# Fitting a minibinder to bacterial tRNA uridine(34) hydroxylase

This site on bacterial tRNA uridine(34) hydroxylase mixes exposed aromatic rings with acidic and basic patches, much of it on loops. A binder has to cover the greasy parts while giving the polar groups partners to replace the water they lose.

Target sequence: MSQSVLNIAAYRFTPLSDLPLWKERFLMRTRELDLRGTILVAHEGINLFLAGTEQAVNDFVTWLREIEPFAEIEVKYSWSDTVPFKRMKIKIKNEIIRMNHPSVHPFEGRAPSVDSHTALRWIRQGQDDEGRPVMLLDTRNEFEIEAGTFKGAQHWHLDRFTQFPEAVHDHYDEIRDKTVISFCTGGIRCEKAALYMNEVGLDHVYQLEGGILKYFEETGGAEFEGTCFVFDERETLDPGLHPKPIVAHEESETGVDKADKADKT

Starting binder, a helical miniprotein of 83 residues: MSVEGAKRYAQRLLYLLLGKPENMTFNEIEDLFGSEDEDAVKEILKEVAEQTGYSVDFLMELYKALKENKSDEEIYKIFKKYQ

All structures here, and all verdicts on whether binding rises, falls or holds, are computed rather than measured. Each trial mutates the best design so far, which I call the template.

## Helix 1 and the start of helix 2

The first trial is R8V. The binder's Arg8, in helix 1, lies against the target's Glu142, Phe143 and Glu146 and forms a salt bridge with Glu146. When R8V is introduced, predicted binding improves. Valine gives up the salt bridge but keeps those neighbors, so a compact nonpolar group probably covers this spot at less cost than a flexible, hydrated arginine. R8V goes into the template.

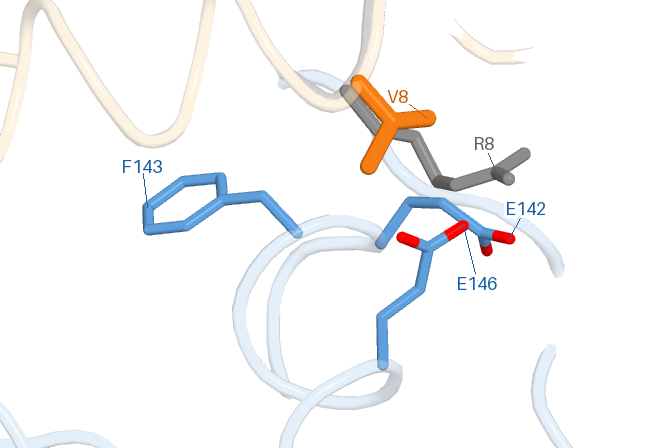
R8V beside the target's Glu142, Phe143 and Glu146, with the old side chain gray, the new one orange and target residues blue. In every panel, a dashed line is a polar contact in that particular model; only those that persist from model to model count as bonds in the text.

Next comes Y9E/E30D. Tyr9, in helix 1, touches the target's Glu250 and Thr254 and hydrogen-bonds to the Glu250 backbone. Glu30, in helix 2, rests against the target's Arg160 and hydrogen-bonds to Asn141 and the Phe161 backbone. After both mutations, the binder is expected to show a large loss in affinity. No reliable binding geometry emerges. Charge repulsion near Glu250 and a shorter reach at position 30 are both plausible causes, which this trial cannot separate.

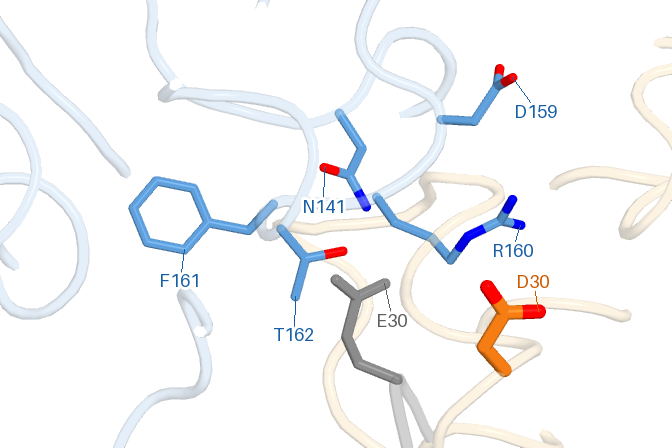
E30D, overlaid on the template's pose, near the target's Asn141, Arg160 and Phe161.

L16R changes a helix 1 leucine that nestles among the target's Phe229, Glu235, Ile246 and Val247. With L16R, the modelled complex seems far more loosely bound, and its arrangement is uncertain. Despite the nearby glutamate, this patch is mostly hydrophobic and probably accommodates a charged group poorly.

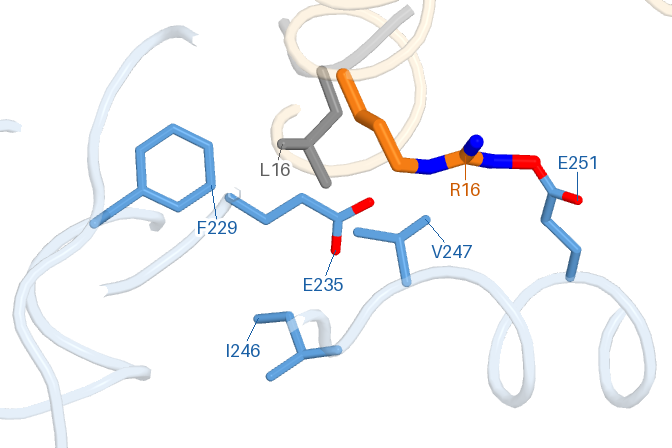
L16R among the target's Phe229, Glu235, Ile246 and Val247.

## Helix 2 and the loop before it

E30Y/G34D alters the binder's Glu30, with its hydrogen bonds to the target's Asn141 and Phe161, and Gly34, which only grazes the target's Arg98. When the pair enters the template, predicted binding declines. Tyr30 keeps the Asn141 bond and the Arg160 contact but loses the Phe161 bond, while Asp34 forms a salt bridge with Arg160. The binder's Lys7 and Gln11 also let go of the target's Asp159. The new ion pair apparently fails to cover these losses, though neither mutation can be blamed individually.

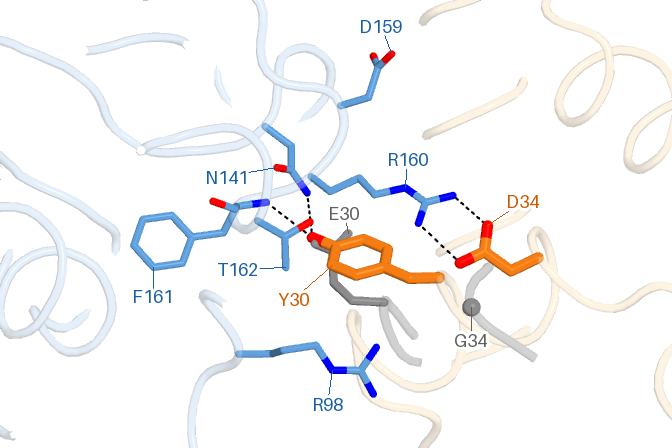
E30Y/G34D near the target's Arg98, Asn141, Arg160 and Phe161.

T25P falls in the loop leading into helix 2, where the binder's threonine leans on the target's Thr38 and Phe49. After T25P, the computed affinity is far below the template's, and the binder cannot be placed with confidence. Proline removes a hydroxyl and a backbone NH and restricts the chain, so it may distort the entry into the helix.

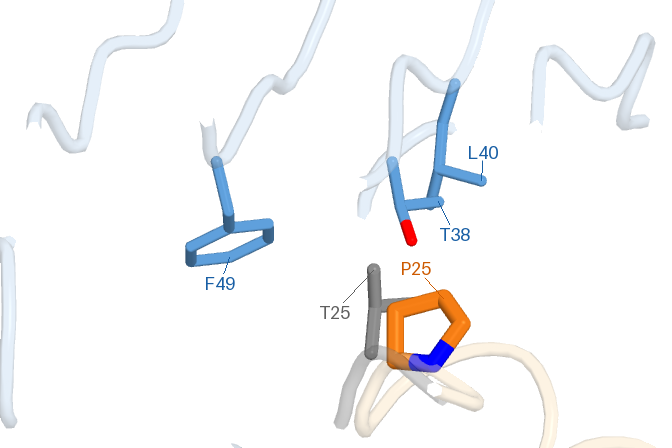
T25P beside the target's Thr38, Leu40 and Phe49.

E30D by itself shortens the side chain that reaches the target's Asn141, Arg160 and Phe161. With this mutation, the complex seems far more loosely bound in the model. Asp30 only brushes those residues, and the binder's Phe26 and Phe33 lose contact with the target's Ile97 and Arg160, respectively. Since the charge is unchanged, reach is the likely issue: aspartate is one methylene short.

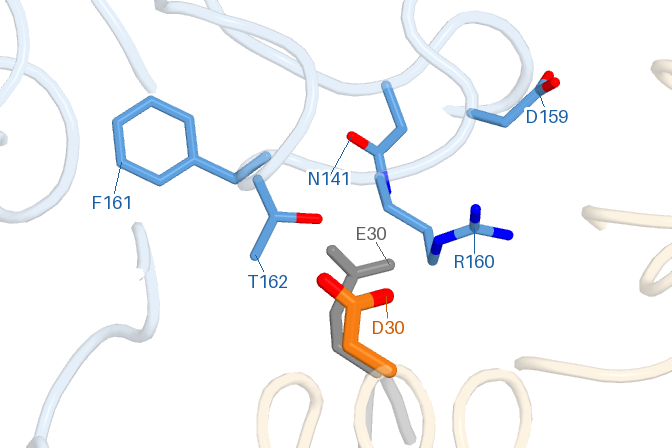
E30D near the target's Asn141, Arg160 and Phe161.

F26I/G53F changes two distant positions. Phe26, in helix 2, sits among the target's Ile97, Asn141, Phe161, Arg189 and Phe231, while Gly53, in the loop after helix 3, shares a backbone hydrogen bond with the target's Ala259. When both are introduced, predicted binding declines steeply, leaving no dependable complex to inspect. Isoleucine may underfill the space the ring occupied, or phenylalanine may suit the loop poorly.

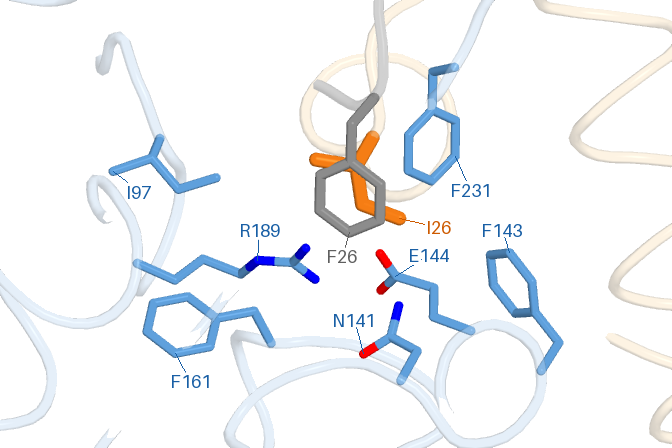
F26I among the target's Ile97, Asn141, Phe161, Arg189 and Phe231.

## Around the target's Phe143, Asp159 and Arg160

Y15R replaces a helix 1 tyrosine that touches the target's Phe143 and Phe231. After Y15R, the binder is predicted to lose a great deal of affinity. Arginine retains Phe143 but not Phe231, and the binder's Val8 slips off the target's Glu142 and Phe143. A ring spanning both phenylalanines probably helps seat the whole helix.

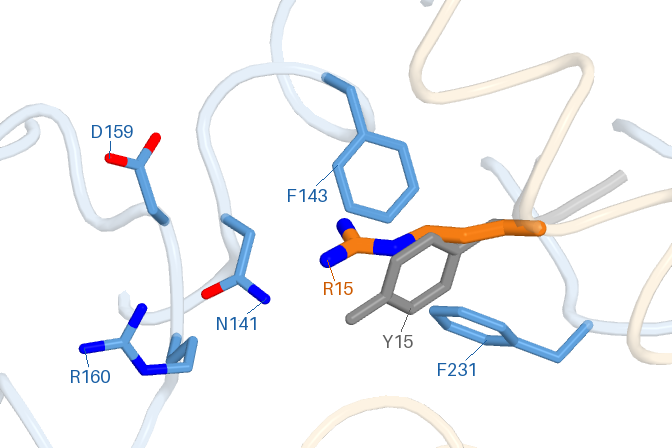
Y15R near the target's Phe143, Arg160 and Phe231.

Q11N shortens a helix 1 glutamine that lies against the target's Phe143 and hydrogen-bonds to Asp159. With Q11N, the modelled complex seems more tightly bound. Asparagine keeps the Phe143 contact and bonds to the target's Arg160 instead. The shorter amide may fit this partner better, with less flexibility to lose. The template now carries R8V/Q11N.

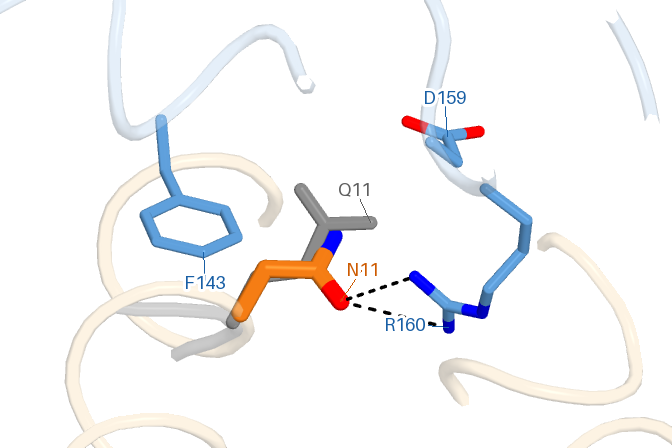
Q11N beside the target's Phe143, Asp159 and Arg160.

E30D is then tried in this background, where the binder's Glu30 has its earlier contacts plus a hydrogen bond from its backbone to the target's Arg98. When the mutation is introduced, predicted binding declines sharply. Asp30 retains only that backbone bond, consistent with a carboxylate falling short of the target's Asn141 and Phe161.

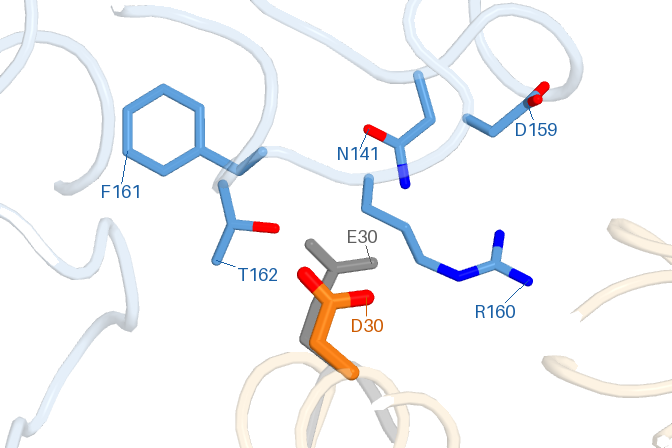
E30D near the target's Asn141, Asp159, Arg160 and Phe161.

K7W replaces the helix 1 lysine that forms a salt bridge with the target's Asp159. After K7W, a large loss in affinity is expected. Tryptophan lies against the target's Glu142 and Asp159 but cannot pair with either charge, and the binder's Arg12 loses its salt bridge to Glu146. This acidic edge seems to suit a cation better than a bulky ring.

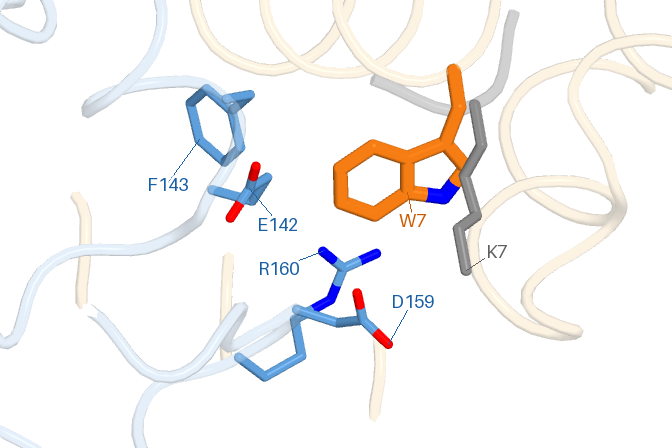
K7W near the target's Glu142, Phe143 and Asp159.

## The polar face of helix 2

E28L/D31N neutralizes two binder acids. Glu28 touches the target's Leu40 and forms salt bridges with Lys89 and Lys91, while Asp31 pairs with Lys93 and Arg98. With both mutations, the complex seems more loosely bound in the prediction. Leu28 makes only glancing contact, and Asn31 touches Lys93 and hydrogen-bonds to the target's Glu95 backbone. Lost charge pairing with this basic patch is the likely cause, though each mutation's share is unknown.

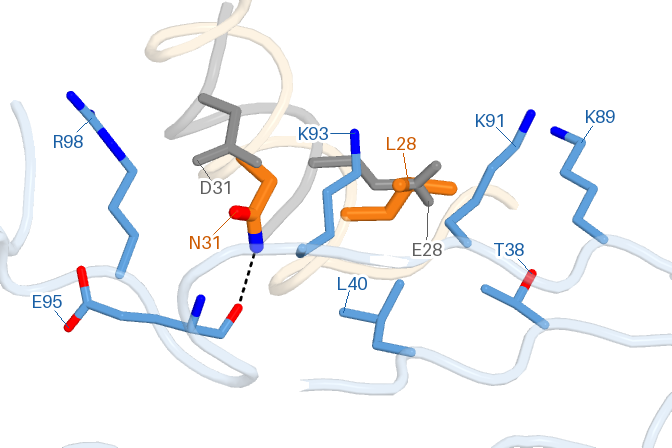
E28L/D31N facing the target's Leu40, Lys89, Lys91, Lys93 and Arg98.

E30H puts an imidazole in place of the carboxylate that bonds to the target's Asn141 and Phe161. When it enters the template, computed binding declines greatly. His30 still touches Arg160 and finds a hydrogen bond to the target's Thr162, but both original bonds disappear, as does the one from the binder's Asn11 to Arg160. As with aspartate and tyrosine, the replacement misses the Phe161 backbone, suggesting that glutamate's length and shape matter together.

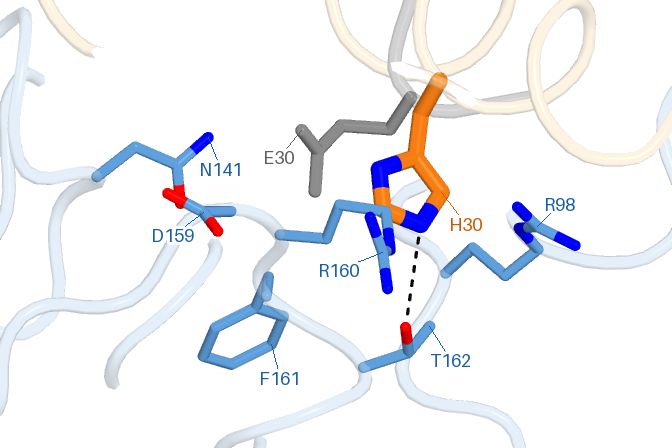
E30H near the target's Asn141, Arg160, Phe161 and Thr162.

## Helix 1 and the loop after helix 3

R12W/Y54W introduces two tryptophans. Arg12, in helix 1, contacts the target's Phe143, Phe229 and Ile246 and forms salt bridges with Glu146 and Glu250. Tyr54, in the loop, hydrogen-bonds to the target's Glu251 and touches Val256 and Lys258. After these mutations, predicted affinity is lower than the template's. Trp12 keeps the nonpolar contacts and bonds to the Phe143 backbone but has no salt bridges, and Trp54 makes no lasting contact with the target. Either loss could account for the result.

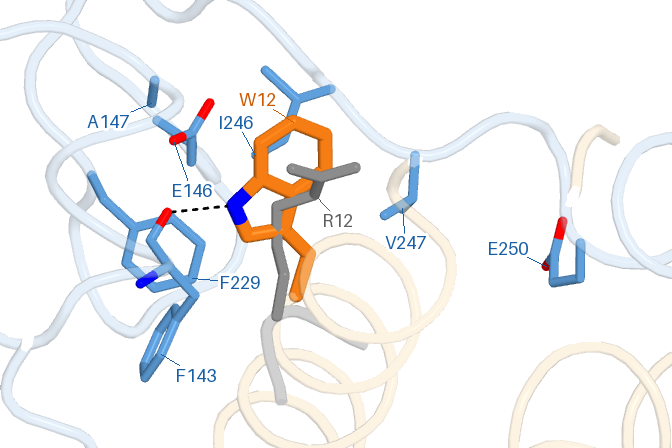
R12W among the target's Phe143, Glu146, Phe229, Ile246 and Glu250.

P21E/G53K changes Pro21, which touches the target's Asp232 from late in helix 1, and Gly53, with its backbone bond to the target's Ala259. With this pair, the modelled complex seems far more tightly bound. Glu21 forms a salt bridge with the target's Lys86. Lys53 lies along the target's Glu251, hydrogen-bonds to its backbone and shares a backbone bond with Lys258. The binder's Glu22 and Asn23 also gain bonds to the target's backbone. Both new charges plausibly suit their surroundings, and removing proline may let the chain settle, but the credit cannot be divided. Both mutations are kept.

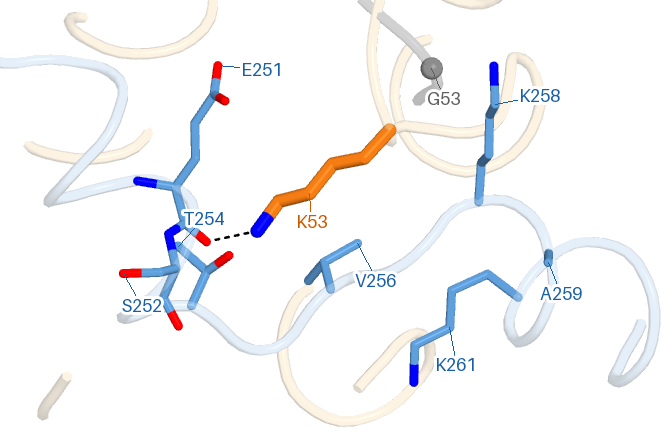
G53K near the target's Glu251, Lys258 and Ala259.

## What this target wants from a binder

The best design carries R8V/Q11N/P21E/G53K and is predicted to bind far better than the starting one.

Final sequence: MSVEGAKVYANRLLYLLLGKEENMTFNEIEDLFGSEDEDAVKEILKEVAEQTKYSVDFLMELYKALKENKSDEEIYKIFKKYQ

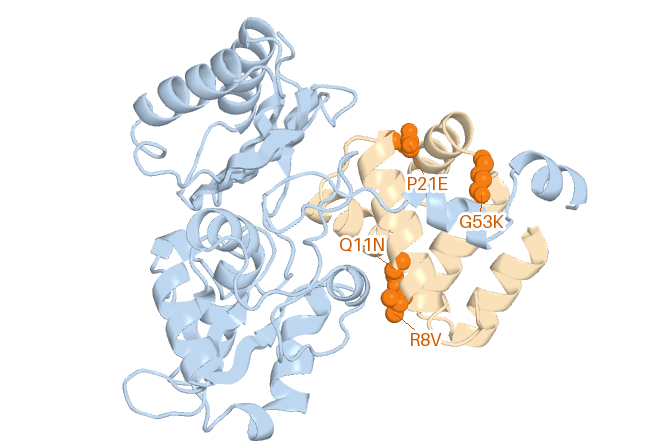
The final complex, with the target pale blue, the binder pale orange and side chains that differ from the start as orange spheres.

The predictions favor a nonpolar center on the binder: Val8 and Tyr15 against the target's Phe143, Leu16 against Phe229 and Val247, and Thr25 against Thr38 and Phe49. The binder's Phe26 also looks central, though it is never mutated alone.

Around that center, they favor polar groups with the right charge and reach. The binder's Lys7 meets the target's Asp159, Asn11 bonds to Arg160, and Glu30 reaches Asn141 and the Phe161 backbone. Paired mutations give less direct support for keeping the binder's Arg12 toward the acidic patch, Glu28 and Asp31 toward the basic one, and Tyr54 in the loop, and for adding Glu21 and Lys53 together.

They disfavor arginine at binder positions 15 and 16, proline at 25, tryptophan at 7, and aspartate or histidine at 30. Salt bridges need judging individually, since the one at position 8 can be given up with a gain in predicted binding.